The target was D-inositol 3-phosphate glycosyltransferase from a Chloroflexota bacterium.

Target sequence: MPADEIDRWYAEATLLVFPTLFEGFGLPVLEAMSAGCPVLCTDLPVLHEVGGDAATYVDSRDPQALADAIVALLDDPQERARLSAAGIVRAAEFSWERTARQTLATLRATARPRRA

Starting nanobody, numbered sequentially along the chain: QVQLQESGGGTVQPGGSLKLSCSAAPESNFRRLNMGWFRQAPGQEREFVAGIGAGSGSTYYADSVKGRFTISRDNAMNAVYLQMNSVKAEDTAVYYCAARGLPRRGRISVLETYWGQGTQVTVSS

Folding the sequences together gives this model.
Amino acid sequence: MPADEIDRWYAEATLLVFPTLFEGFGLPVLEAMSAGCPVLCTDLPVLHEVGGDAATYVDSRDPQALADAIVALLDDPQERARLSAAGIVRAAEFSWERTARQTLATLRATARPRRA
Amino acid sequence: QVQLQESGGGTVQPGGSLKLSCSAAPESNFRRLNMGWFRQAPGQEREFVAGIGAGSGSTYYADSVKGRFTISRDNAMNAVYLQMNSVKAEDTAVYYCAARGLPRRGRISVLETYWGQGTQVTVSS
């Protein structure tokens, strides 16, 4: 999806619900957190890696648990505000970690010819 | 809301090639969907294989298939493809096409993933 259109959609939402049972990268979680949108997503390792403590997790194979989690977050503006603020911080940290890793790999590749 | 149909599965020898196709209908906004391929071998969880974004069409791959598989899309045909080269025994699985639905407007944005029925790929010597 176009980046500006995606940002507008997340900024207009009170809560992103991402109930995927399978995911490769967790990009929607990162995108929503960057826009300050609180996230409820499936309890998957890749989604924990992206969201950390800045997202809420649920077993989306359990429809009642999913529904209960949605209602709980809709009824808790303080928790949504916490998730929003934590999400912005987490998304920035995650992006800097990736940028630093890429920069280090580039510096190591450039410097290899002068190794003793 | 997005119906997906995979095709192109079959038996292929190790080191061989196979091309999978996935048609999306009746989605009128196909070009705005993120598309991908997942696979599931017997007794294993469904795992990511490859993805291709809407817009710029950026591609990404699981480490196990990088350099061997290529994902592509044809927005005019509402189709996404997976070119499988240098296949290995561990590539044997049911391959599923996936589409990520558009976020819903309003207070709650539910981002659903839509799945096809799957197509079997068997790598057999």

All structures and binding outcomes described here were computed, not measured.

In the first trial, Asn34Ser in CDR1 together with Leu111Lys in CDR3 was predicted to weaken binding relative to the starting design, which remained the reference. Asn34 had made no steady contact, whereas Leu111 had formed a backbone hydrogen bond with target Val17 and packed against target Phe18 and Pro28. The variant could not be placed with confidence. A charge in that nonpolar patch was a plausible cause, although the substitutions were not tested separately.

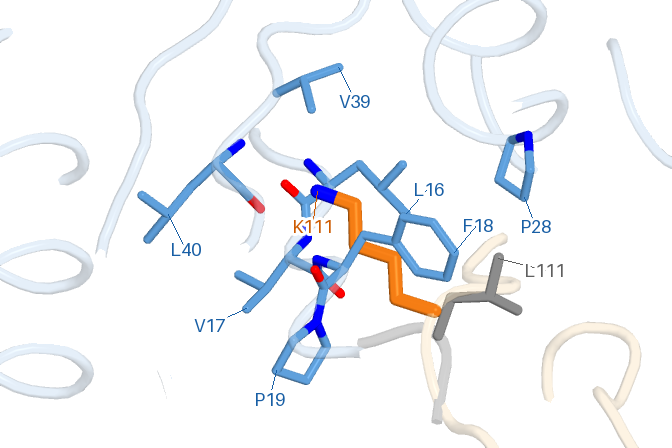
Leu111Lys near target Val17, Phe18 and Pro28, with the variant laid onto the earlier pose (old side chain gray, new one orange, target residues blue). Throughout, dashed lines are the polar contacts of just the one model drawn; the text counts only contacts that most of the models share.

When Arg100Glu in CDR3 was modeled alone, the complex was greatly stabilized, and this variant became the reference. Arg100 had packed against target Phe18 and formed a salt bridge with target Glu23. Glu100 gave up the bridge but kept Phe18, added packing against target Phe22 and hydrogen-bonded to target Thr20. The pose shifted: framework Phe48 moved from target Gly24 and Phe25 to Phe22, Phe38 gained target Leu21, and Arg46 traded Phe22 for a backbone hydrogen bond to target Arg61. A shorter, hydrogen-bond-accepting side chain apparently seated the binder better on this loop.

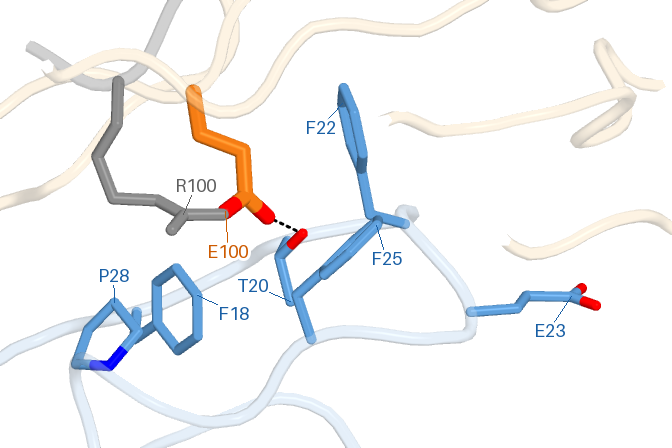
Arg100Glu with target Phe18, Thr20, Phe22 and Glu23.

With Tyr60Val in CDR2 and Arg104Asn in CDR3, binding was expected to be much poorer, and neither was retained. Tyr60 had lain across target Glu23, Gly24 and Phe25, and the smaller valine no longer reached Gly24. Asn104 lost the arginine's marginal contact with target Trp9. The pose also moved, separating binder Arg46 from target Arg61 and binder Glu100 from target Phe18. Reduced coverage of the loop may have contributed.

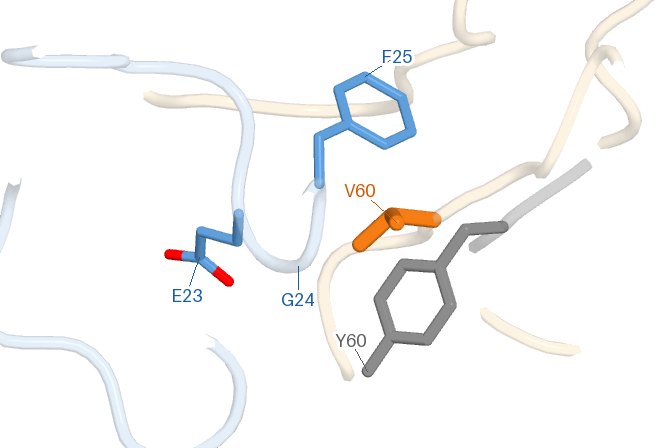
Tyr60Val beside target Glu23, Gly24 and Phe25.

In the computational screen, Gly36Ala in CDR1 with Arg107Phe in CDR3 was predicted to weaken binding sharply, leaving the reference in place. Gly36 had only grazed target Phe22, and Arg107 had formed backbone hydrogen bonds with target Thr14 and Leu15. No reliable pose emerged. Either crowding at position 36 or an aromatic ring at the polar position 107 could have been responsible.

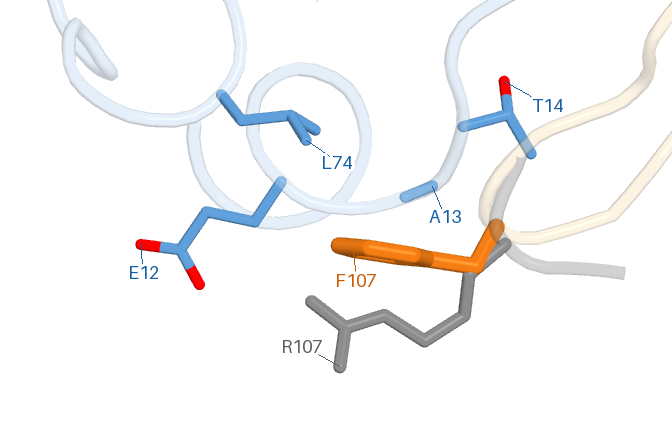
Arg107Phe near target Glu12, Ala13 and Thr14.

Modeling Gly36Asp with Tyr60Phe gave a strongly destabilized complex, and the pair was discarded. Asp36 lacked even the glycine's faint contact with target Phe22. Phe60, without the tyrosine hydroxyl, kept target Phe25 but exchanged Glu23 and Gly24 for Leu27 and Arg98. In the shifted pose, new contacts formed with target Met1 and Glu31, but binder Glu45 and Arg46 both lost target Arg61, and binder Phe38 left target Leu21. The new contacts apparently did not compensate for these framework losses.

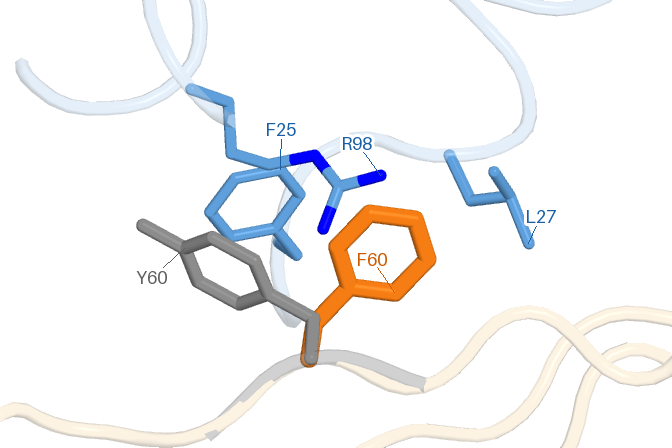
Tyr60Phe with target Phe25, Leu27 and Arg98, the old binder laid onto the new pose.

With the CDR3 substitutions Arg107Lys and Ser109Pro, binding was expected to be better, and both entered the reference. Lys107 kept the backbone hydrogen bond with target Thr14 but not that with Leu15. Ser109 had paired with the backbone of target Leu15 and Val17. Proline, which has no amide hydrogen, retained only the Val17 bond, but its ring packed against target Ala13 and Leu16. Nearby, binder Ile108 gained target Leu15 while binder Leu111 lost target Pro28. Added nonpolar packing and a stiffer loop may have outweighed the lost bonds.

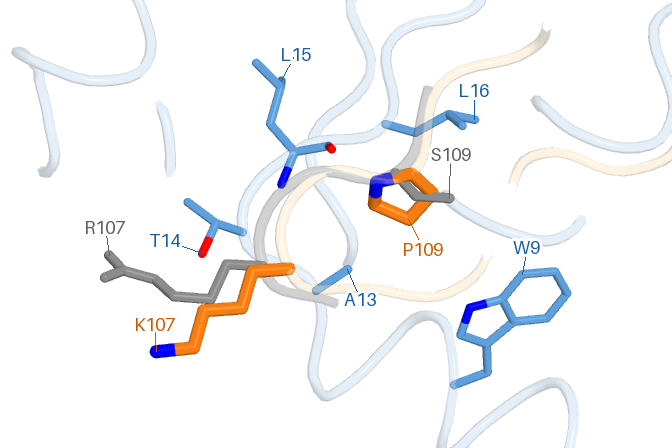
Ser109Pro and Arg107Lys with target Trp9, Ala13, Thr14, Leu15 and Leu16.

Gly36Thr combined with Ile108Tyr in CDR3 was predicted to weaken binding greatly, and the reference stood. Ile108 had packed against target Leu15 and the helical Leu74, while Gly36 lay at the edge of target Phe22. The variant yielded no dependable pose. Both substitutions added bulk and a hydroxyl beside nonpolar residues, so either might have disturbed the fit.

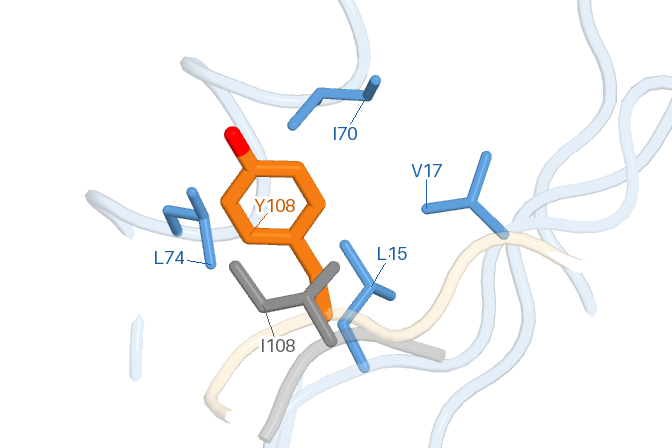
Ile108Tyr near target Leu15, Val17, Ile70 and Leu74.

When Arg105Pro and the reversion Lys107Arg were modeled in CDR3, the complex was essentially unaffected, and the reference was kept. Pro105 packed against target Trp9 as the arginine had. Arg107 preserved the backbone hydrogen bond with target Thr14 and added further hydrogen bonding to that residue. Unless opposing effects canceled, position 105 did not need its charge and position 107 accepted either basic residue. This suggested, without isolating it, that Pro109 had driven the earlier predicted gain.

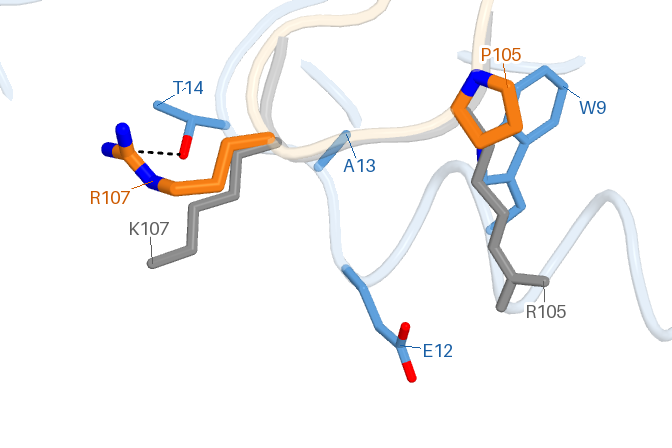
Lys107Arg and Arg105Pro with target Trp9, Glu12, Ala13 and Thr14.

With Asn34Ile and Glu100Ile, much poorer binding was expected, and neither was carried forward. Ile34 kept the asparagine's contact with target Phe25 and added Pro28. Ile100 packed against target Phe18, Phe25 and Pro28, but lost the glutamate's packing on Thr20 and Phe22 and its hydrogen bond to Thr20. The pose shifted, and the framework lost its contacts with target Leu21 and Arg61. Nonpolar packing thus seemed a poor replacement for the polar anchor.

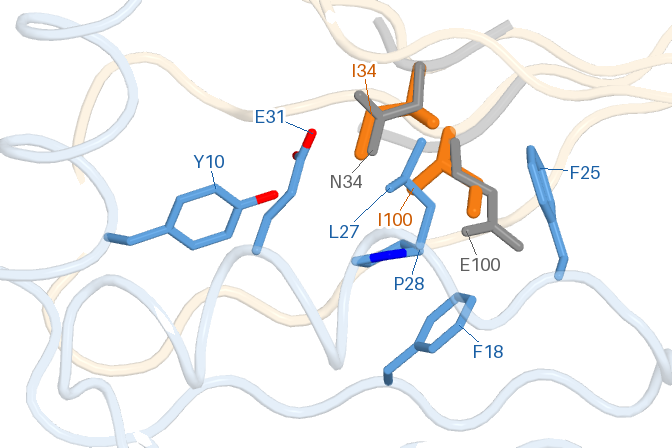
Glu100Ile and Asn34Ile with target Phe18, Phe25 and Pro28, the old binder laid onto the new pose.

In the screen, Asn34Asp together with Gly53Gln in CDR2 was predicted to strengthen binding, and the variant became the reference. Position 34 moved from target Phe25 to Phe22, while Gln53 packed against Phe25, which the glycine had scarcely reached. Binder Glu100 gained a hydrogen bond to the backbone of target Leu21, and binder Leu102 settled against target Trp9 and Leu16. Some contacts were lost, including a hydrogen bond from binder Tyr60 to target Gly24. Covering both phenylalanines may have helped, but neither substitution could be credited alone.

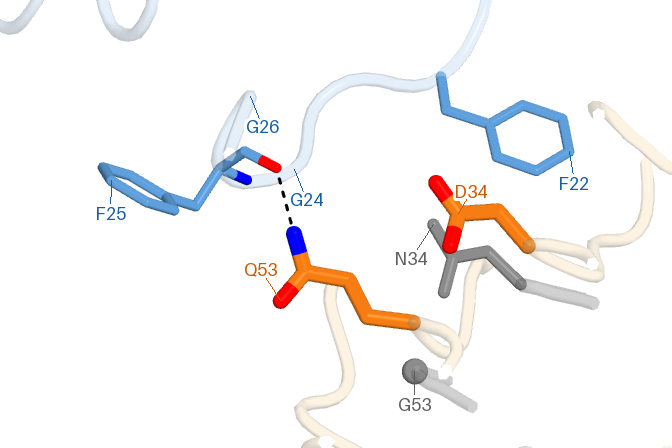
Asn34Asp and Gly53Gln with target Phe22, Gly24 and Phe25.

The complex was destabilized when Tyr60Trp and Ile108Asp were modeled, so the reference did not change. Trp60 packed against target Glu23 and Gly24 just as the tyrosine had. Asp108, however, lost the isoleucine's contact with target Leu74 and only brushed Ala13. Binder Lys107 also lost its backbone bond with target Thr14, and binder Leu102 and Arg104 left target Trp9. The changes clustered in CDR3, pointing tentatively to a carboxylate being ill suited to the nonpolar site at Leu74.

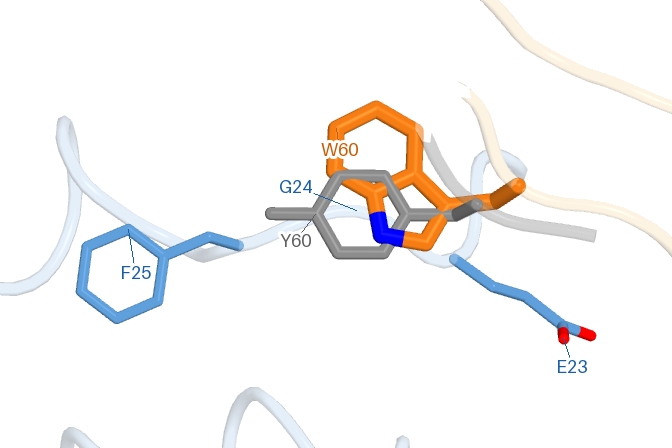
Tyr60Trp beside target Glu23, Gly24 and Phe25.

With the reversion Gln53Gly and Pro109Leu, binding was expected to be far poorer, and both were dropped. Gly53 lost the packing on target Phe25. Leu109 kept the proline's contacts with target Trp9, Ala13, Leu16 and Val17, added Tyr10 and restored the backbone bond with Leu15, so its own contacts did not explain the outcome. Elsewhere, binder Leu102 and Arg104 lost target Trp9, and binder Arg105 gained Trp9 and a salt bridge with target Glu12 but approached the like-charged target Arg8. Either the uncovered Phe25 or a rearranged CDR3 may have been costly.

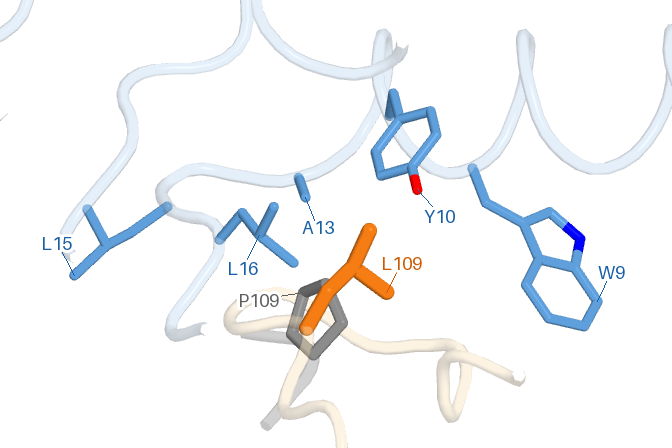
Pro109Leu with target Trp9, Tyr10, Ala13, Leu15 and Leu16.

Glu100Gly with Pro109Glu was predicted to weaken binding severely and was not adopted. Glycine removed the side chain that had hydrogen-bonded to target Thr20 and Leu21 and packed against Phe22. Glutamate put a charge where the proline had rested on target Trp9, Ala13 and Leu16. No trustworthy pose was obtained, consistent with the disruption of either site or both.

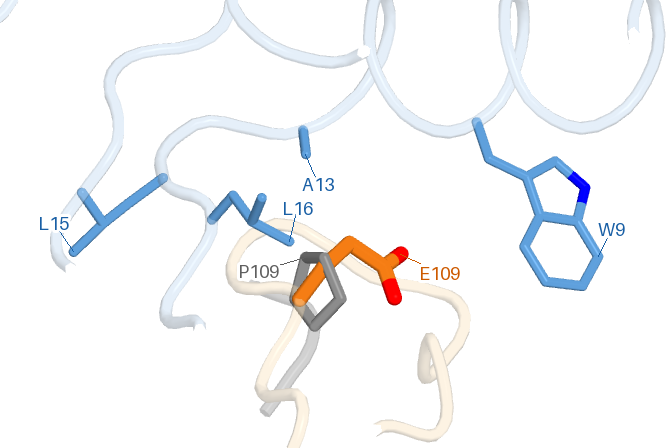
Pro109Glu near target Trp9, Ala13, Leu15 and Leu16.

When Tyr60Leu and Lys107Pro were modeled, the complex was strongly destabilized, and the reference was retained. The binder adopted a different pose, with Leu60 against target Trp96 and Ala100 instead of Glu23 and Gly24. Pro107 formed backbone bonds with target Thr14 and Leu15 but lost the lysine's salt bridge and hydrogen bond to the helical Glu12. Losing the aromatic ring, the positive charge or both may have released the earlier orientation.

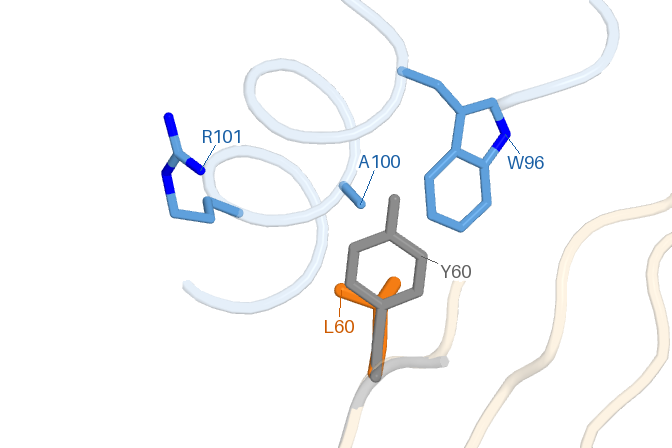
Tyr60Leu with target Trp96, Ala100 and Arg101, the old binder laid onto the new pose.

With Gly36Ile and Glu100Tyr, binding was expected to be much poorer, and neither was kept. Both placed large side chains near target Phe22, and tyrosine removed the carboxylate that had engaged target Thr20 and Leu21. The variant could not be positioned reliably. Crowding and loss of the polar anchor were both plausible causes.

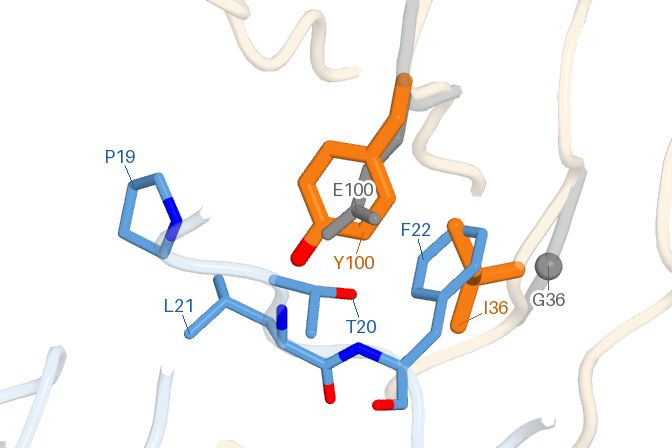
Glu100Tyr and Gly36Ile near target Thr20, Leu21 and Phe22, with the variant laid onto the earlier pose.

The best design overall carried Asn34Asp, Gly53Gln, Arg100Glu, Arg107Lys and Ser109Pro. It had a confidently modeled interface and was predicted to bind far better than the starting nanobody.

Final sequence: QVQLQESGGGTVQPGGSLKLSCSAAPESNFRRLDMGWFRQAPGQEREFVAGIQAGSGSTYYADSVKGRFTISRDNAMNAVYLQMNSVKAEDTAVYYCAAEGLPRRGKIPVLETYWGQGTQVTVSS

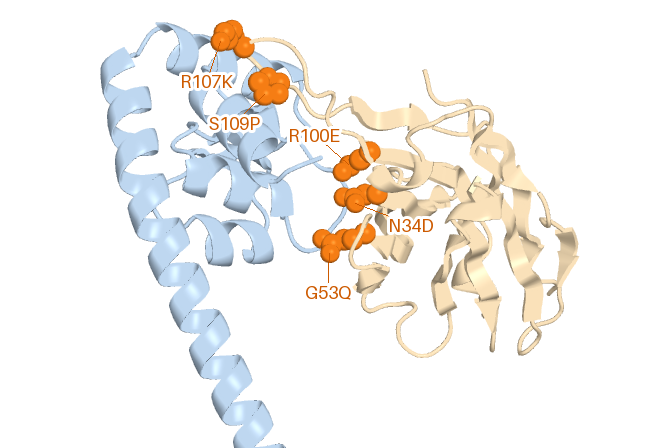
The whole final complex, with the target pale blue, the binder pale orange and side chains that differ from the start as orange spheres.

The predictions favored a binder that paired CDR3 with the target backbone at Thr14 and Val17 while enclosing the loop from Thr20 to Phe25. The clearest preference, and the only one tested alone, was for glutamate over arginine at binder position 100, where it hydrogen-bonded to the loop. Along CDR3, the favored design had a basic residue at 107 near target Glu12, proline at 109 against target Trp9, Ala13 and Leu16, and aliphatic side chains at 102, 108 and 111, facing target Leu16, Leu74 and Phe18, respectively. Binder Asp34, Gln53 and Tyr60 covered the loop from Phe22 to Phe25. In the framework, Phe38, Phe48 and Trp115 packed around target Leu21 and Phe22, while Glu45 and Arg46 held target Arg61.

The predictions disfavored charges at binder positions 108, 109 and 111, loss of the basic residue at 107, and every replacement tried for Gly36, Tyr60 or Glu100. Because those substitutions were all made in pairs, each warning remained an inference.